# Redesigning a minibinder against a Naegleria CHCH domain-containing protein

The surface that the binder covered was a largely helical face of a CHCH domain-containing protein from Naegleria, with aliphatic and aromatic side chains in the middle and charged residues around the rim. The binder was a helical miniprotein of 93 residues. None of the designs was made or assayed, so every structure and outcome here is computed.

Target: MASQEFSIDSSAVIAALAPGLLTKCKPENEAFLQCKSKSDNPEDCLKESINCRKCAFGLATEYLNSPCQQKFSSLVDCLRTREYDYKDCYDQRVSFEACAHHSLGVNFRPPVNPKIE

Starting binder: SEFDKIIEIVKNPNLSAEDRKEIAKFLDKLSPVVEKFEKKLPNSASVEFFQLFIYMSMLIFALNTGSGSAKDREKLIELLKDAKKQYEKLKSQ

Predicted structure:
């Protein structure tokens, strides 16, 4: 696989993508969910599904082609080694998300600081 | 099924650390199946299954960080049921 260093179907990569996807791809996500509410037939929502997928791949590609690439990779590695506990990876999240916001303009759902809870 | 197990876990609004690990294991098991369907069955069902996988991951993140709402949990349960249907349909092909 020519692109296995970056595979969007890796659960660790998707977990690292999720905070940005919730904001960056919100119109695409909402269009897909609205379509699904009207039909159980997946062929009825193919266009919406393709649009969501393009948005997700596009965001991942932006991260990997940006100055934030190492911080993104560090977040992925943290999530994998800490068994996907986002609270244990708070510092990696803050570092990556600050970089991606500054360099790429991505807005994120604010993380809850684990030391307050 | 594993989908049913995860549906029962996410019905509980208080996800334990053990519950989060079970969900992560489920996503790891599902990830290569998604890749196989994508390569073998390039149709609307495989594309939708991949997108459900992405959405499930996004909503799990929101719930795990305390950023999720009761509405996010309801959406996740519906997505898991839809993914189960599509998985069984694709598996039978």
């Amino acid at each position: 696989m020519a692109s296995q260093e970056f595979s969007i179907d890796s659960s660790a990569v998707i977990a690292a993508l999720a905070p940005g996807l919730l904001t960056k791809c919100k119109p695409e996500n909402e269009a897909f969910l609205q379509c699904k509410s009207k039909s159980d037939n997946p062929e009825d929502c193919l266009k919406e599904s393709i649009n969501c997928r393009k948005c997700a791949f596009g965001l991942a590609t932006e991260y990997l082609n940006s100055p934030c690439q190492q911080k993104f990779s560090s977040l992925v590695d943290c999530l994998r080694t800490r068994e996907y506990d986002y609270k244990d990876c708070y510092d990696q999240r803050v570092s990556f998300e600050a970089c991606a916001h500054h360099s790429l303009g991505v807005n994120f759902r604010p993380p809850v600081n684990p030391k307050i809870e | 099924s594993e989908f049913d197990k995860i549906i029962e876990i996410v019905k509980n609004p208080n996800l334990s650390a053990e519950d989060r690990k079970e969900i992560a294991k489920f996503l790891d098991k599902l990830s290569p199946v998604v890749e196989k369907f994508e390569k073998k069955l390039p149709n609307s069902a495989s594309v939708e299954f991949f997108q459900l996988f992405i959405y499930m991951s996004m909503l799990i993140f929101a719930l795990n960080t305390g950023s999720g709402s009761a509405k996010d949990r309801e959406k996740l349960i519906e997505l898991l049921k839809d993914a189960k249907k599509q998985y069984e349909k694709l598996k039978s092909q």

In the starting model, binder helix 3 supplied most of the contacts. Its E48, Q51 and L52 gathered around target F32, its I54 and M58 lay along target I14, A18, L21 and L22, and its F61 reached target Y86. Helices 2 and 4 added mainly polar contacts on either side. Each trial applied substitutions to the incumbent, the best design up to that point, and was compared with it.

## Trial 1: L27K/A62E

With L27K/A62E, the binder was predicted to bind better. In helix 3, A62 had only grazed target R109, whereas glutamate formed a salt bridge with it and rested against target L22. In helix 2, K27 settled against target S11, which leucine had hardly reached. Binder N64 also gained hydrogen bonds to target D85 and the neighboring backbone. The new charge pair was a plausible contributor, though neither substitution was tested alone. Both were carried forward.

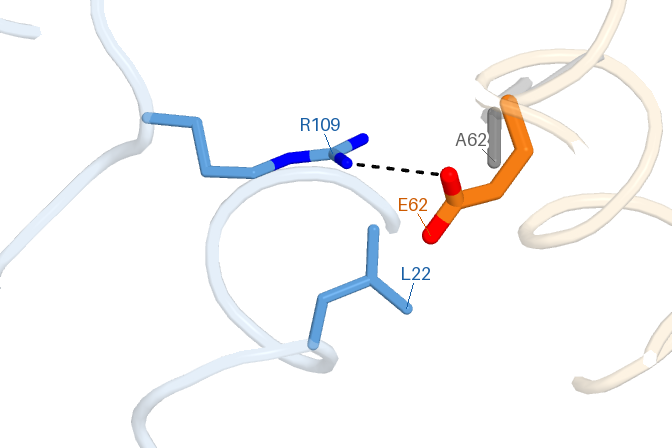
A62E beside target L22 and R109, with the old side chain gray, the new one orange and the target's residues blue. These views use one predicted model apiece and draw its polar contacts as dashes; a bond that most other predictions lack is treated as absent in the text.

## Trial 2: S57V/M58L

S57V/M58L was strongly disfavored by the calculation. In helix 3, S57 had lain against target I14, and M58 had spanned target A18, L21 and L22. The variant could not be placed reliably, so its contacts offered no explanation. Both replacements are branched and might have fitted poorly against the target helices. The incumbent stayed.

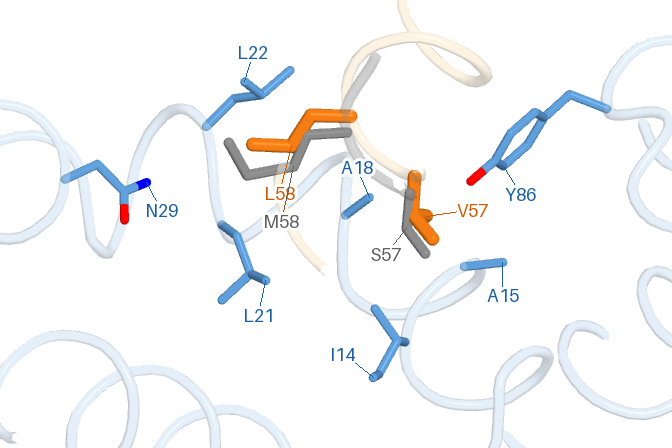
M58L and S57V with target I14, A18, L21 and L22.

## Trial 3: M58K/E62A

Predicted binding was much weaker with M58K/E62A, and the pair was dropped. The model found no dependable binding position. Lysine would have brought a charge to the nonpolar patch at target A18, L21 and L22, while alanine could not keep the salt bridge to target R109. Either could have been costly.

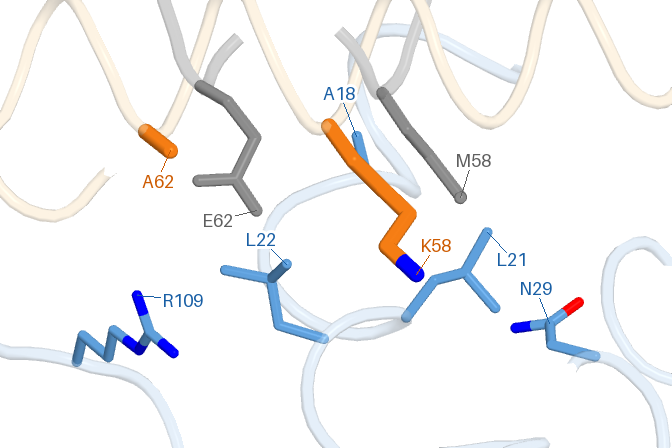
M58K and E62A with target A18, L21, L22 and R109.

## Trial 4: D28A/F50W/I54M

D28A/F50W/I54M was less likely to bind, by the model, and was not kept. Binder D28 had hydrogen-bonded to target S11, F50 had leaned on target I8 and R53, and I54 had touched target I14 and L21. The variant removed a hydrogen-bonding group and reshaped both hydrophobic side chains, but its placement was too uncertain to show which change mattered.

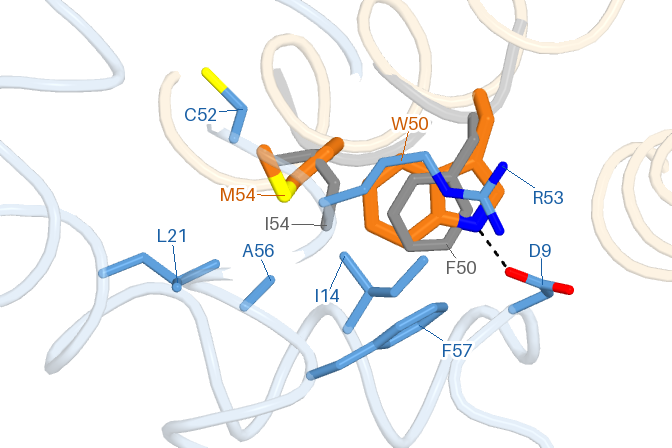
F50W and I54M with target I14, L21, R53 and their neighbors.

## Trial 5: I54L

On its own, I54L was computed to be unfavorable. Isoleucine had contacted target I14 and L21; leucine kept L21 but exchanged I14 for A56. Since the two side chains are the same size, the position of the branch probably mattered, drawing this one away from I14 in this arrangement of the complex. The incumbent kept its isoleucine.

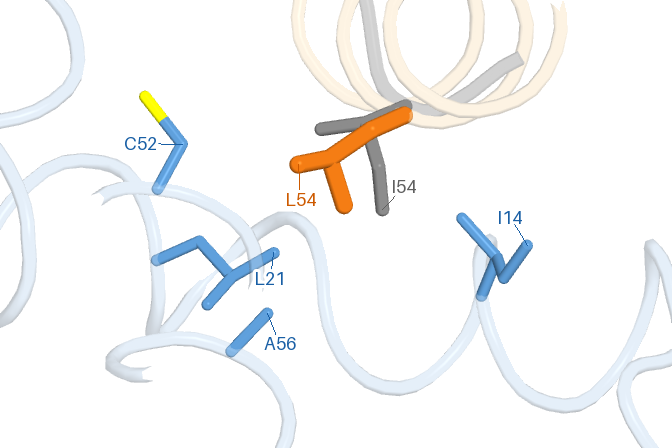
I54L among target I14, L21, C52 and A56.

## Trial 6: Q51S/I54M/N64K

The binder carrying Q51S/I54M/N64K was predicted to bind far worse and was set aside. Binder Q51 had lain against target F32 and C52, and N64 had hydrogen-bonded to target D85 and the backbone of Y86 and K87. No trustworthy arrangement emerged for the variant. Serine's short reach and lysine's lack of an amide were possible causes, inseparable from the methionine at 54.

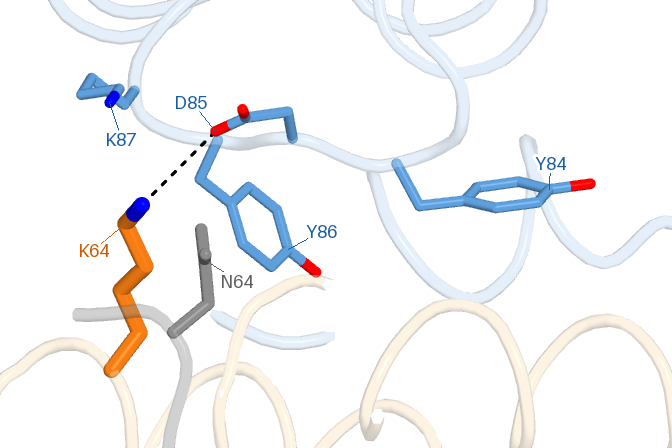
N64K beside target Y84, D85, Y86 and K87.

## Trial 7: R20N/M58Q/L79E

R20N/M58Q/L79E was computed to be highly unfavorable, leaving the incumbent in place. Binder R20 had formed a salt bridge with target D85, and binder L79, in helix 4, had covered target F32 and K36. The variant's docking was unresolved. I would suspect the combined cost of losing a charge pair and putting polar groups into the hydrophobic contacts at 58 and 79.

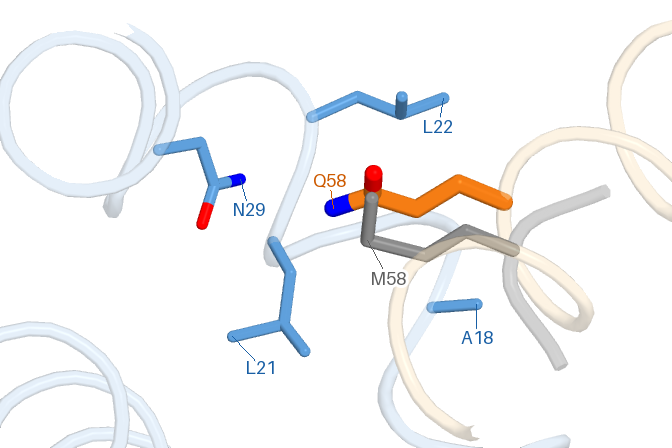
M58Q facing target A18, L21, L22 and N29.

## Trial 8: E78K

E78K made the design more likely to bind, by the model. The glutamate in helix 4 had no persistent partner, whereas lysine hydrogen-bonded to the backbone of target K36. A lysine can donate to a backbone carbonyl, which a charged glutamate cannot, and its positive charge may also have suited nearby target D40. This variant became the incumbent.

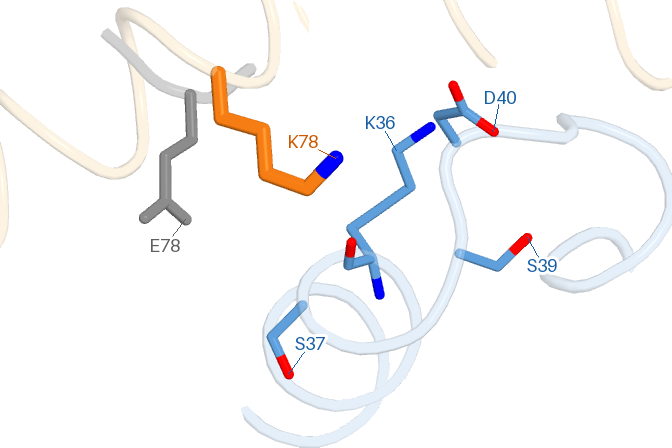
E78K near target K36, S37, S39 and D40.

## Trial 9: I60V

The calculation favored I60V, which was carried forward. Both isoleucine and valine merely brushed target Y84 and Y86, so the local contacts did not explain the gain. The differences appeared in binder helix 2, where R20 hydrogen-bonded to the backbone of target Y84, the backbone of A24 bonded to target S11, and K27 met target I14. The smaller side chain may have let that helix settle differently.

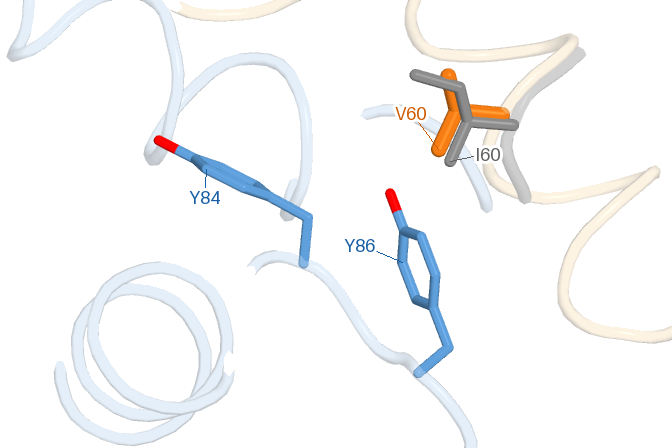
I60V beside target Y84 and Y86.

## Trial 10: N43F

Predicted binding was essentially unchanged by N43F. This loop asparagine had scarcely touched target E43, while phenylalanine lay against target L46 and I50. Binder Q51 and Y55 gained hydrogen bonds to target N29, but R20 and N64 lost contacts around target E83 to D85. The gains and losses may have canceled, and the substitution was not adopted.

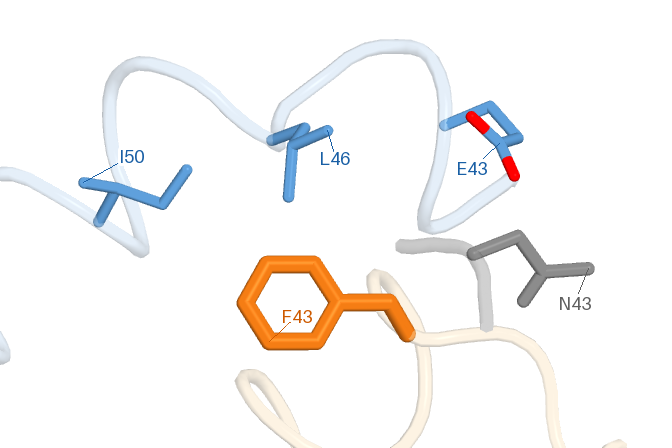
N43F near target E43, L46 and I50.

## Trial 11: E38K/M58A/L59Q

E38K/M58A/L59Q was much less likely to bind, by the model, and was discarded. In helix 2, K38 found a salt bridge to target D9 where glutamate had no stable partner. However, A58 retained only target L22, giving up A18 and L21, and binder R20 lost its contacts with target E83 and Y84. Neither leucine nor glutamine at 59 held a lasting target contact.

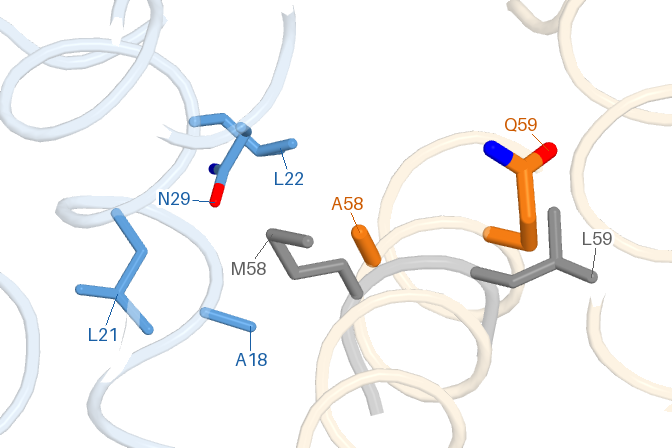
M58A and L59Q with target A18, L21, L22 and N29.

## Trial 12: I54L/M58A/L59Q

With I54L/M58A/L59Q, predicted binding was far weaker, and the incumbent stood. Binder L54 touched target A56 in place of I14 and L21, and A58 again reached only target L22. The center of helix 3 thus lost much of its hydrophobic contact. Q59 still had no regular partner, so any effect it had was presumably indirect.

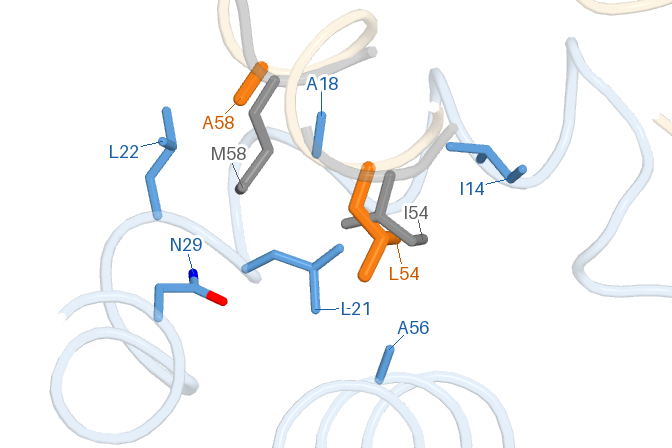
M58A and I54L with target I14, A18, L21, L22 and A56.

## Trial 13: M58A

M58A alone was predicted to bind worse and was not retained. Alanine kept target L22 but lost A18 and L21, and a new hydrogen bond from binder Y55 to target N29 apparently did not compensate. The penalty was smaller than in trials 11 and 12. Their shared L59Q therefore came under suspicion, although each contained another substitution too.

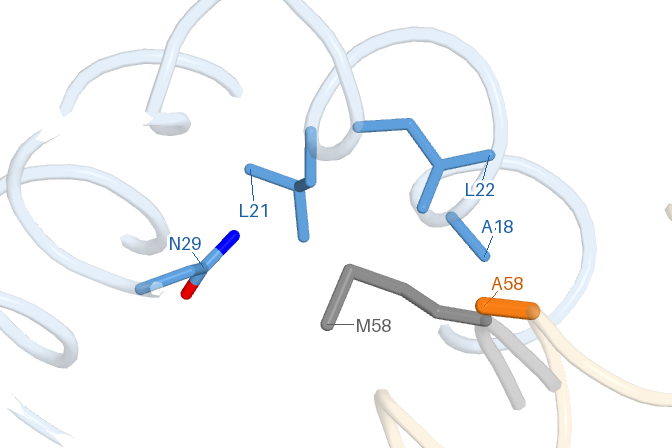
M58A opposite target A18, L21, L22 and N29.

## Trial 14: R20K/N43R/E62W

The calculation heavily disfavored R20K/N43R/E62W, so the incumbent remained. Binder R20 had combined a salt bridge to target D85 with hydrogen bonds to the backbone of E83 and Y84. Lysine sustained none of these despite its equal charge, perhaps because it lacks arginine's broad guanidinium group. W62 kept target L22 but forfeited the salt bridge to R109, while R43 picked up target I50. The lost polar contacts probably outweighed that addition.

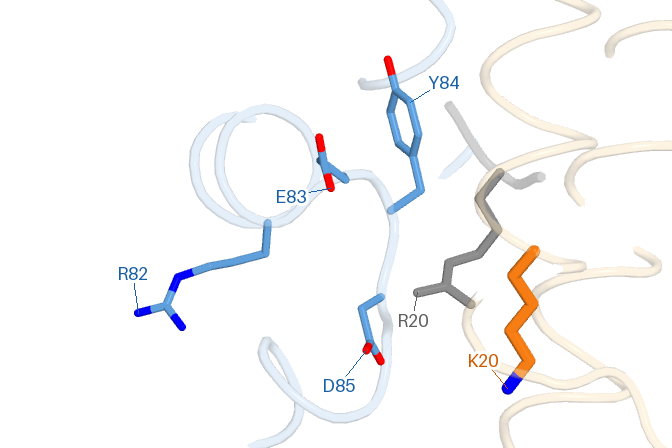
R20K beside target R82, E83, Y84 and D85.

## Trial 15: K21A/E48G/V60S

K21A/E48G/V60S was predicted to bind much worse and was rejected. Binder E48 had lain against target F32, K36 and P42 and formed a salt bridge with K36; glycine lost all of this and may also have loosened helix 3. A21 gave up the salt bridge to target E83, and S60 only skimmed target Y86. Stripping charge pairs from separate parts of the rim was a likely cause.

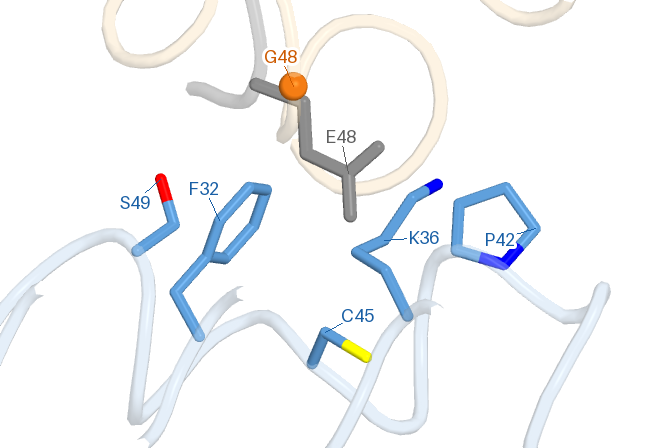
E48G with target F32, K36, P42, C45 and S49.

## Trial 16: I54L/M58A/D82L

Predicted binding was stronger with I54L/M58A/D82L, which became the incumbent. In helix 4, D82 had paired with target K36 but also sat near the like charge of target D40. Leucine gave up both interactions and rested against K36. The binder shifted on the target, with L54 now touching target I14 and A58 reaching both A18 and L22. Binder R20 lost contacts with target E83 and Y84, while K21 paired with target D85 and K25 and D28 engaged Y84.

I54L and M58A had each been disfavored alone, so their effects seemed to depend on context. D82L may have enabled a seating that suited them, but it was never tested separately.

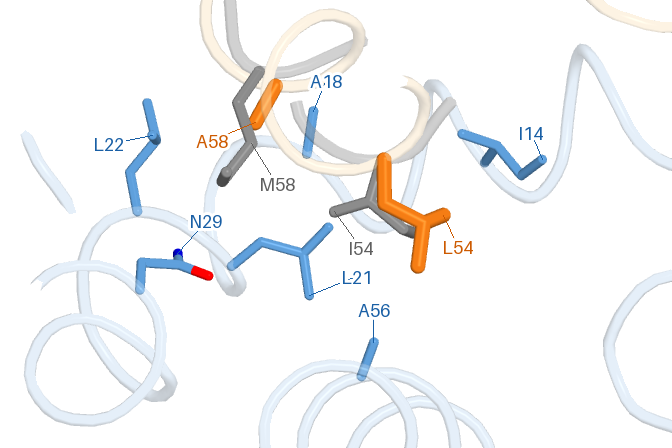
M58A and I54L with target I14, A18, L21, L22 and their neighbors.

## What the target wants from a binder

The best design came from trial 16 and carried L27K/I54L/M58A/I60V/A62E/E78K/D82L. It was predicted to bind far better than the starting binder, with a confidently modelled interface.

Final binder: SEFDKIIEIVKNPNLSAEDRKEIAKFKDKLSPVVEKFEKKLPNSASVEFFQLFLYMSALVFELNTGSGSAKDREKLIKLLKLAKKQYEKLKSQ

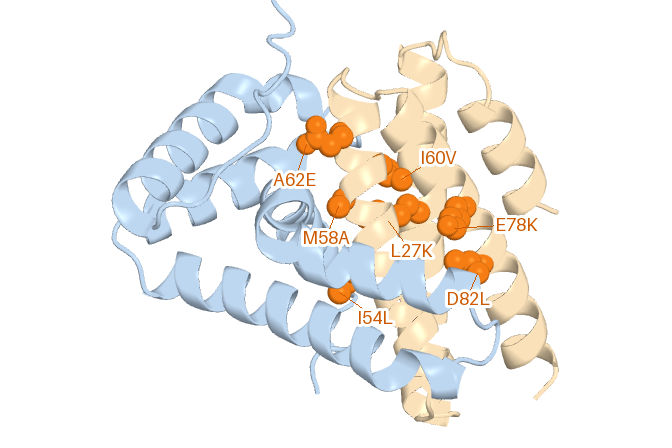
The whole final complex, with the target pale blue, the binder pale orange and the side chains that differ from the start as orange spheres.

The predictions favored a largely hydrophobic helix 3 across the middle of the target. In the final model, binder F50 and F53 met target F6, L52 met F32, and L54, Y55, A58 and L59 covered I14, A18, L22 and L33. Binder F61 lay among target A15, A18, P19, L79, Y86 and R93. Positions 54 and 58 were best kept nonpolar, with the preferred shape and size depending on how the binder sat. Valine was preferred to isoleucine at 60.

Around the rim, the favored designs had complementary polar side chains. Binder E48 paired with target K36, K21 with D85, and E62 with an arginine, first R109 and finally R93, while D28 hydrogen-bonded to target S11 and Y84. In helix 4, the calculation preferred lysine to glutamate at 78, and the best design had leucine at 82, near target K36 and D40.

The predictions argued against polar side chains at 58 or 59 and against removing established charge pairs without new contacts in return, although that evidence came from combined substitutions. Extra hydrophobic contact at loop position 43 brought no net predicted benefit.